The target was ABC-three component system middle component 6 from Acinetobacter, or possibly one domain of it.

Target sequence: MLILTERNPETSLYYLGSEILKILSEQDGDLYLSEIYKLISKKNIIGLNRVILSLDWLFMIGLVEESEQGKITLCT

Starting nanobody, numbered sequentially along the chain: QVKLQQSGGGLVQPGGSLRLSCAASESIKSPSAMGWYRQAPGNQRELVATISSNGKPYYADSVKGRFTISRDNAKNTVYLQMNNLEPGDTAVYYCNLILLDSSLDLLGYWGQGTQVTVSS

The two are predicted to dock like this:
């Protein structure tokens, strides 16, 4: 059996947070919550409440912020 | 490979103050946040306070106005000043580092925990 090295978060919050950040990075801009949910739902079976919780956490730790137009953007 | 060294904590009377410190073993250049979670016996671990690499703090409602988080980038250290302590603040406090690697994967690191006891 081959053992693959993985860089996954140990919890779903880390994983979902990483997926949100990748979406924001790939879109090269700001997104509304509805747009993030639409994009993340293409790859994941996930409820809106879980996406909101993950975004709140990303906001609390300072990795995302609200732009002037009420969109969500990366804090890099 | 990042290691977090916690210090501070101990026993204090209600109304007293304590200061917690958490030093990272190396300079963190990636976007990151450091802070504390706490866990009392029989409870889930809860967020207490965080401060981002940009210096933006966040506090749980239960500690707002009493706790202050700060960061000394030269020492790679964050501090939690805890004032007006209450018996409900009794818990093991865990330092936490969340960083975003070059692959946009979130990585988490934890300190070993520091007991804070507020005795009546």
């Amino acid at each position: 059996m081959l053992i693959l090295t993985e860089r996954n978060p140990e919890t779903s919050l880390y994983y979902l947070g990483s997926e949100i950040l990748k979406i924001l990075s790939e879109q090269d801009g700001d997104l509304y919550l509805s747009e993030i949910y639409k994009l993340i739902s293409k790859k994941n079976i996930i409820g809106l409440n879980r996406v909101i919780l993950s975004l709140d956490w990303l906001f609390m730790i300072g990795l995302v912020e609200e732009s002037e137009q009420g969109k969500i953007t990366l804090c890099t | 490979q990042v290691k977090l060294q916690q210090s501070g904590g101990g026993l204090v009377q209600p109304g007293g103050s304590l200061r917690l410190s958490c030093a990272a073993s190396e300079s963190i250049k990636s976007p990151s946040a450091m802070g504390w979670y706490r866990q009392a016996p029989g409870n889930q671990r809860e967020l207490v306070a965080t401060i981002s690499s940009n210096g933006k703090p966040y506090y749980a409602d239960s500690v707002k106005g009493r706790f202050t988080i700060s960061r000394d980038n030269a020492k790679n250290t964050v501090y939690l000043q805890m004032n007006n302590l209450e018996p409900g603040d009794t818990a093991v406090y865990y330092c936490n580092l969340i960083l975003l690697d070059s692959s946009l994967d979130l990585l988490g690191y934890w300190g070993q925990g520091t007991q804070v006891t507020v005795s009546s």

All structures and changes in binding described here were predicted by a computational model rather than measured.

## Round 1: Y58H/G108S

The binder's Y58, in CDR2, packed against target M60, while G108 in CDR3 grazed target Y14. Replacing both was expected to reduce affinity sharply, and the starting design remained the baseline. No reliable pose emerged. Histidine may have covered the methionine less well than tyrosine, or the loop may have needed glycine's flexibility.

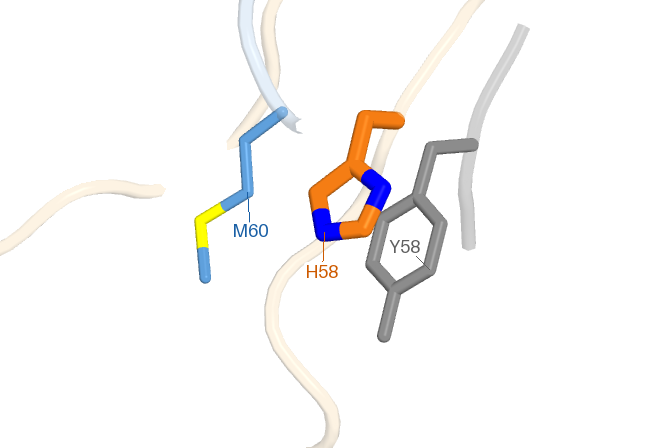
Y58H beside target M60, with the old side chain in gray, the new one in orange and target residues in blue. In every panel, a dashed line is a polar contact in that particular model; some don't hold up in repeat predictions, and the text doesn't count them.

## Round 2: S52R/Y58S

In CDR2, S52 lay at the edge of target I61 and G62, and Y58 rested on M60. The variant scored below the baseline and was dropped. R52 packed on I61 and G62, and binder N96 gained a hydrogen bond to target Y14, but S58 scarcely reached M60. Losing the aromatic cover over that methionine plausibly outweighed the gains.

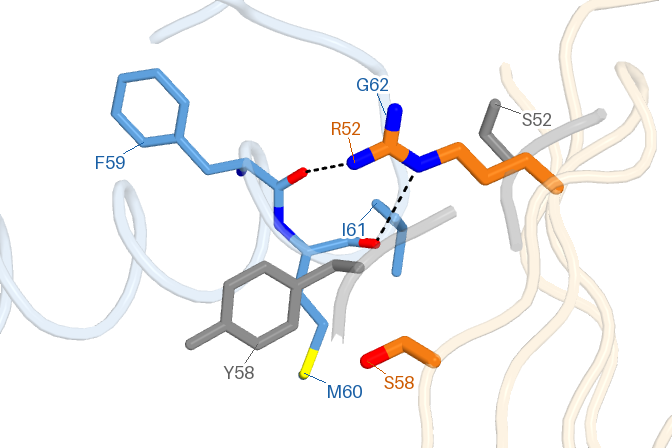
S52R/Y58S with target F59, M60, I61 and G62.

## Round 3: D105N/L107Y

Within CDR3, D105 formed a salt bridge with target K22, and L107 brushed Y14. These replacements were expected to enhance affinity, and both entered the baseline. N105 hydrogen-bonded to K22, Y107 remained marginal, and binder W110 gained packing on target E10. A neutral partner apparently sufficed for the lysine, although neither replacement could be credited alone.

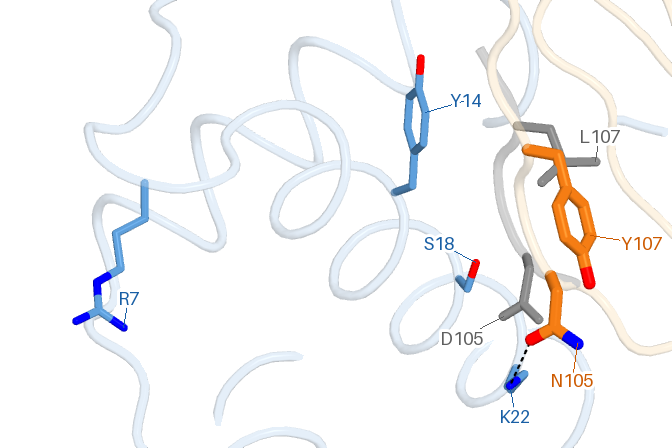
D105N/L107Y with target R7, Y14, S18 and K22.

## Round 4: S32P/S52I

S32 in CDR1 had no stable contact, and S52 in CDR2 only skimmed target I61. This pair scored above the baseline and was carried forward. P32 packed on target L63 and I52 on I61. Binder L100 shifted from target L21 to L63, L104 picked up L21, and T50 lost its hydrogen bond to the M60 backbone. Exchanging two small polar residues for nonpolar ones probably buried this hydrophobic patch more fully.

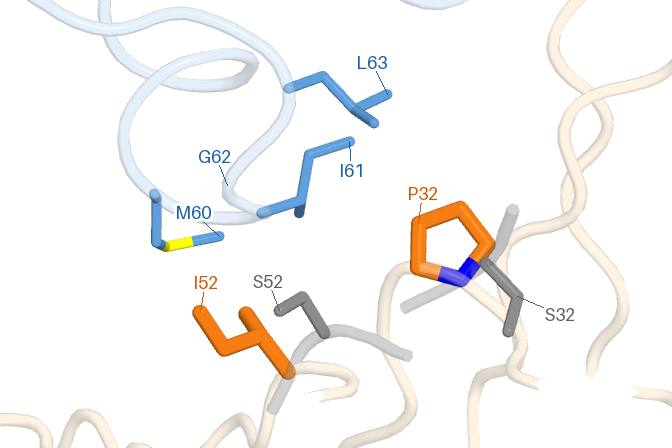
S32P/S52I with target M60, I61, G62 and L63.

## Round 5: L100V/L104W/Y107I

In CDR3, L100 contacted target L63, L104 lay across L21 and K22, and Y107 grazed Y14. Affinity was expected to fall with the three replacements, so none was kept. V100 and I107 preserved their predecessors' contacts, W104 additionally reached target S25 and L74, and binder I98 gained packing on I61. The broader footprint did not explain the decline.

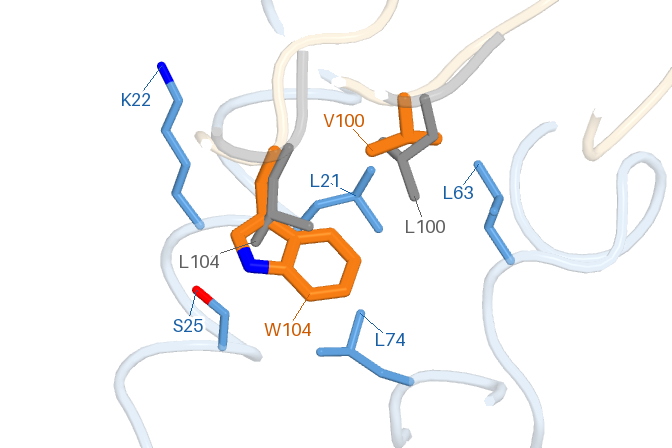
L100V and L104W with target L21, K22, S25, L63 and L74.

## Round 6: L100V/L106F

L100 rested on target L63. Further along CDR3, L106 nestled among target Y14, G17, L21 and W57, with its backbone hydrogen-bonded to S18. The variant scored far below the baseline and was discarded. It could not be placed with confidence. Since L100V had allowed a pose in round 5, the likelier cause was phenylalanine crowding the hollow over G17.

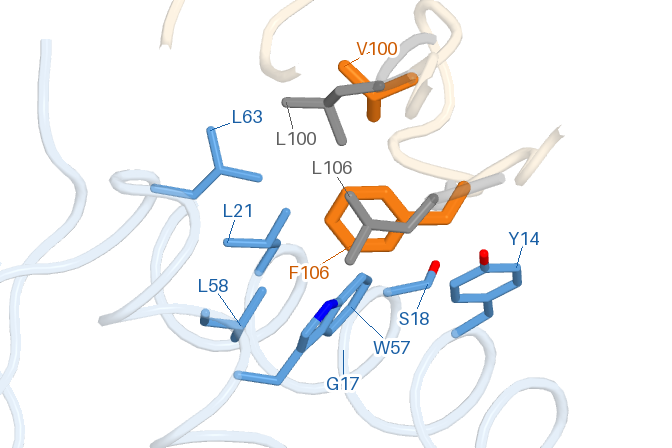
L100V/L106F with target Y14, G17, S18, L21, W57, L58 and L63.

## Round 7: I52Y/N96F/I98F

I52 in CDR2 packed on target I61, while in CDR3 N96 lightly touched Y14 and I98 lay against Y14 and W57. Introducing three aromatic rings was expected to reduce affinity greatly, and the baseline stood. No dependable pose was found. The added bulk may have held the surfaces apart, though no single ring could be blamed.

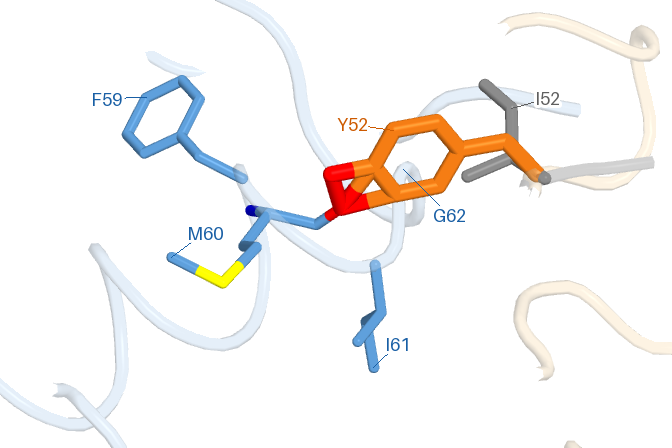
I52Y with target F59, M60, I61 and G62.

## Round 8: S53R/K56R/I98V

Neither S53 nor K56, both in CDR2, made a lasting contact, whereas I98 in CDR3 packed on target Y14 and W57. The triple replacement scored above the baseline and took its place. R53 hydrogen-bonded to the backbone of target C75, R56 stayed free, and V98 kept both aromatic partners. Binder L100 also gained target T76. Arginine's reach to the target's C-terminal end may have helped, but its effect was not isolated.

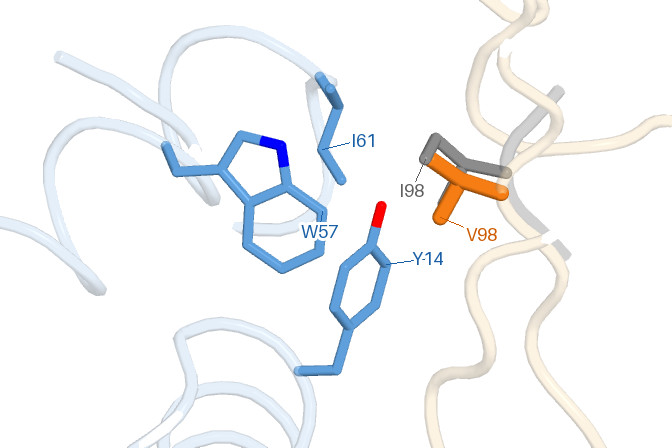
I98V with target Y14, W57 and I61.

## Round 9: L100M/N105F

In CDR3, L100 now touched target L63 and T76, and N105 hydrogen-bonded to K22. A large reduction in affinity was expected from this pair, which was set aside. M100 retained both contacts, but F105 only brushed S18 and K22. A phenyl ring cannot replace asparagine's hydrogen bond, so leaving the lysine without its polar partner was a likely cost.

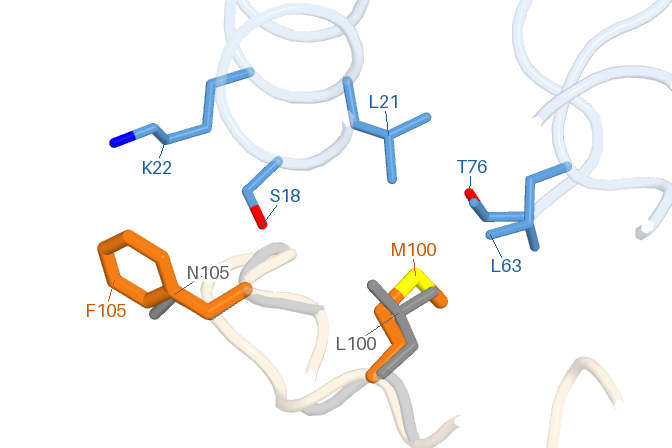
L100M/N105F with target S18, L21, K22, L63 and T76.

## Round 10: R53P/L104F

R53 linked CDR2 to the backbone of target C75, and L104 in CDR3 covered L21 and K22. The variant scored below the baseline and was not retained. F104 extended to S25 and L74, but P53 lost steady contact. Binder Y37 and T50 gained hydrogen bonds to target W57 and M60, while packing rearranged and P32 left L63. The result was consistent with a useful bond from R53, although proline could also have distorted the loop.

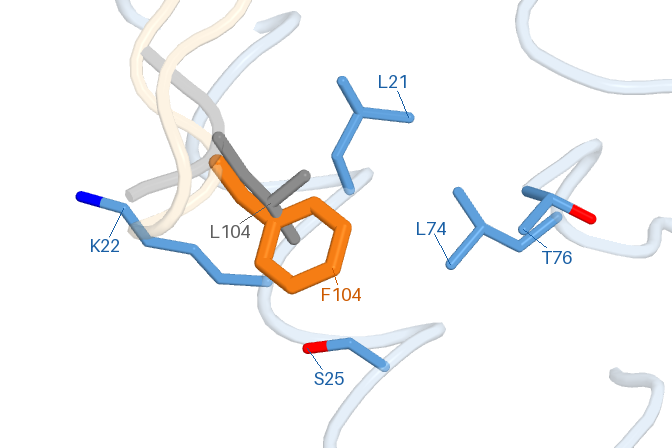
L104F with target L21, K22, S25, L74 and T76.

## Round 11: S103Y/L104Y

S103 in CDR3 grazed target K22, and its neighbour L104 packed on L21 and K22. Two tyrosines here were expected to leave affinity essentially unchanged, and the baseline was kept. Y103 stayed peripheral, while Y104 added S25 and L74, as tryptophan and phenylalanine had. This rim seemed to accommodate aromatic rings without clearly rewarding them.

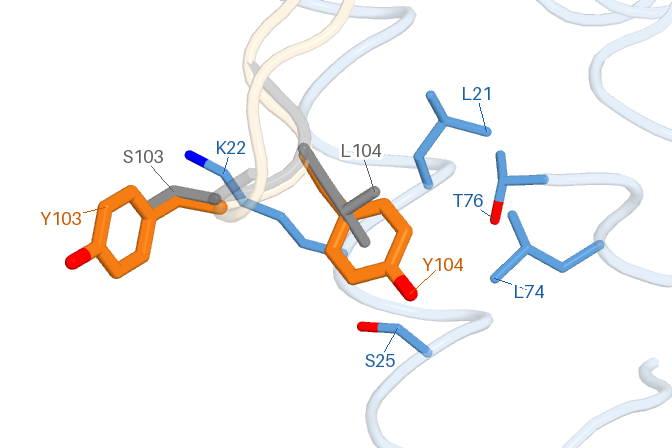
S103Y/L104Y with target L21, K22, S25, L74 and T76.

## Round 12: V98E/Y107I

In CDR3, V98 sat against target Y14 and W57, with Y107 at the fringe of Y14. The pair scored far below the baseline and was rejected. Its pose was uncertain. Y107I had been compatible with a pose in round 5, which pointed toward the cost of burying a charged glutamate against two aromatic rings.

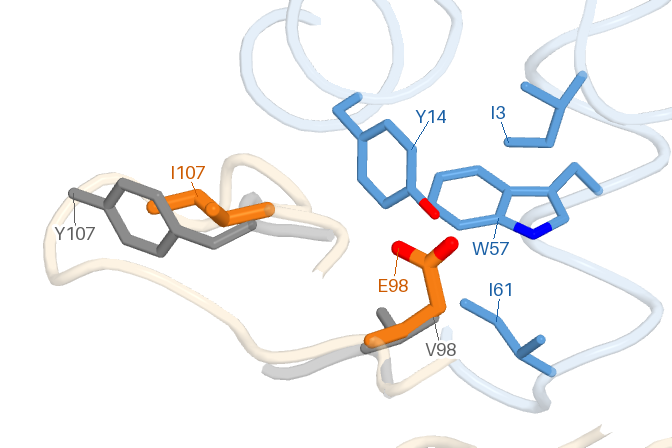
V98E/Y107I laid onto the baseline's pose, with target I3, Y14, W57 and I61.

## Round 13: V98M/L106Y

The CDR3 residues V98 and L106 shared target Y14 and W57, and L106 also met G17, S18 and L21. Enlarging both was expected to reduce affinity severely, so the baseline was unchanged. The model found no convincing pose. As in round 6, a ring at 106 probably fitted poorly, and the longer methionine may have added to the crowding.

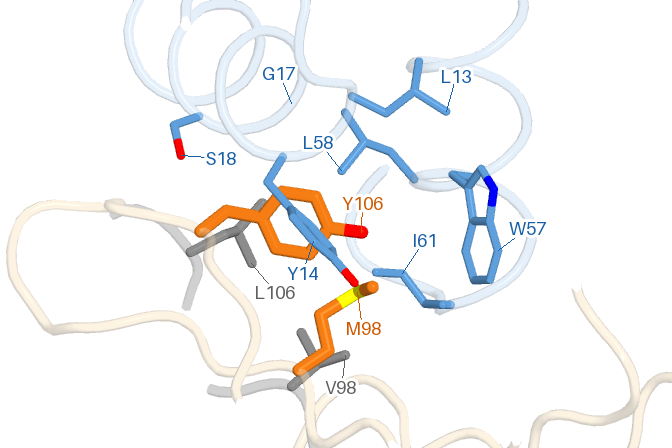
V98M/L106Y with target L13, Y14, G17, S18, W57, L58 and I61.

## Round 14: P32D/L106I

P32 in CDR1 packed on target L63, while L106 in CDR3 occupied the hollow lined by Y14, G17, L21 and W57. Scoring far below the baseline, this variant was abandoned. I106 kept leucine's contacts and added packing on S18 and L63, but D32 made no stable contact. Among other shifts, binder V98 lost target Y14 and L100 lost L63. Aspartate probably suited the nonpolar patch poorly, and isoleucine's different branching may have unsettled its neighbours.

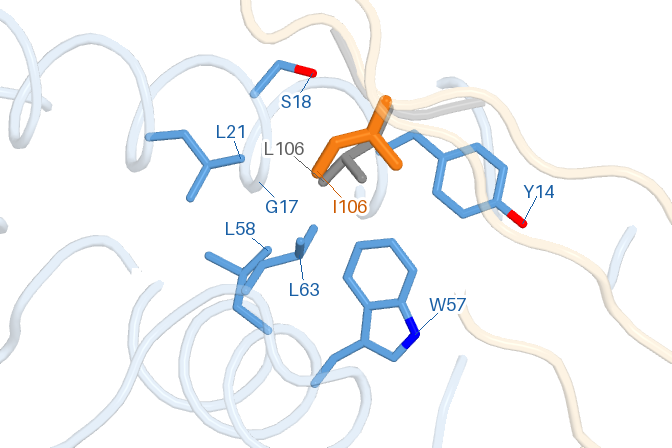
L106I with target Y14, G17, S18, L21, W57, L58 and L63.

## Round 15: Y58F/L106P/Y107F

Y58 in CDR2 covered target M60. In CDR3, L106 filled its hollow and made a backbone hydrogen bond to S18, while Y107 skimmed Y14. A steep loss of affinity was expected, and the replacements were not adopted. No trustworthy pose remained. Proline lacks an amide hydrogen and leucine's reach, making it the main suspect, although both tyrosines also lost their hydroxyls.

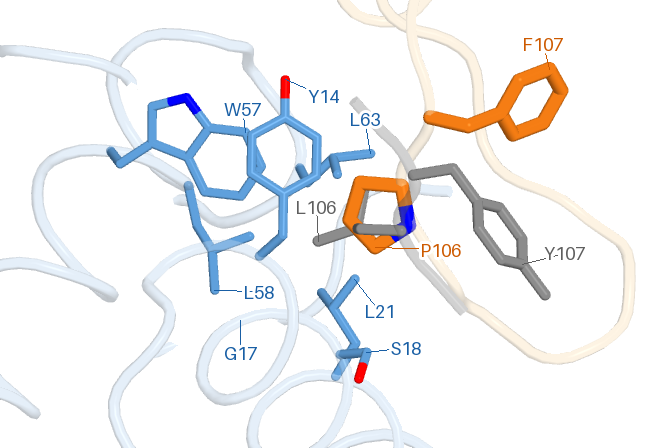
L106P and Y107F with target Y14, G17, S18, L21, W57, L58 and L63.

## Round 16: I52L/Y107N

I52 in CDR2 rested on target I61, and Y107 in CDR3 made only glancing contact with Y14. The variant scored far below the baseline and was dropped. L52 packed on both M60 and I61, N107 remained marginal, and framework residue L47 lost target M60. Such modest contact changes did not account for so large a decline.

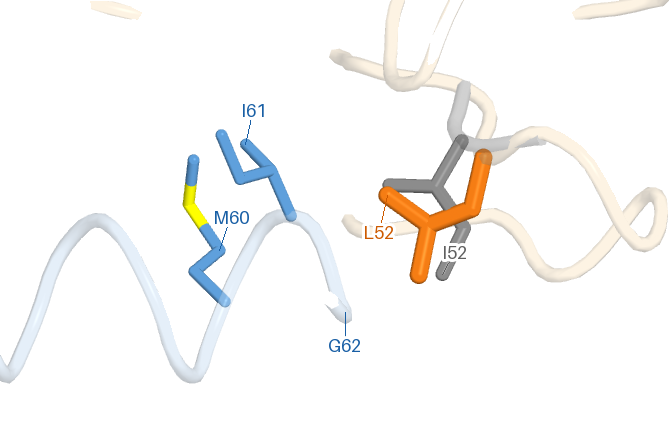
I52L with target M60, I61 and G62.

## The resulting design

The best design was the baseline from round 8, carrying S32P/S52I/S53R/K56R/I98V/D105N/L107Y. It scored far above the starting nanobody, and its interface was predicted with confidence.

Final sequence: QVKLQQSGGGLVQPGGSLRLSCAASESIKSPPAMGWYRQAPGNQRELVATIIRNGRPYYADSVKGRFTISRDNAKNTVYLQMNNLEPGDTAVYYCNLVLLDSSLNLYGYWGQGTQVTVSS

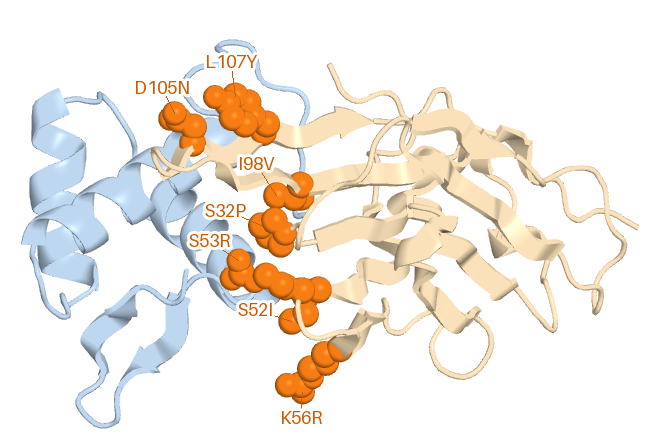
The final complex, with the target in pale blue, the binder in pale orange and side chains that differ from the start as orange spheres.

## What the predictions favored

The predictions favored compact aliphatic side chains at the centre of the interface. These were leucine at binder position 106, among target Y14, G17, L21 and W57 with its backbone bonded to S18, and valine or isoleucine at 98, against Y14 and W57. A second nonpolar patch, target M60, I61 and L63, was best covered by binder P32, A33, L47, T50, I52, Y58 and L100.

Around these, the favored polar partners were binder N105 for target K22, R53 for the C75 backbone and N96 for Y14. Leucine sufficed at 104, where aromatic rings added contacts without a predicted gain. Tyrosine at 107 was worth keeping despite its slight contact, since every variant that removed it scored lower.

The changes to avoid were any replacement of L106 or Y58, bulk or charge at 98, a negative charge at 32, and loss of hydrogen bonding at 53 or 105. Because replacements were always tested in combination, these preferences remained inferences about individual positions.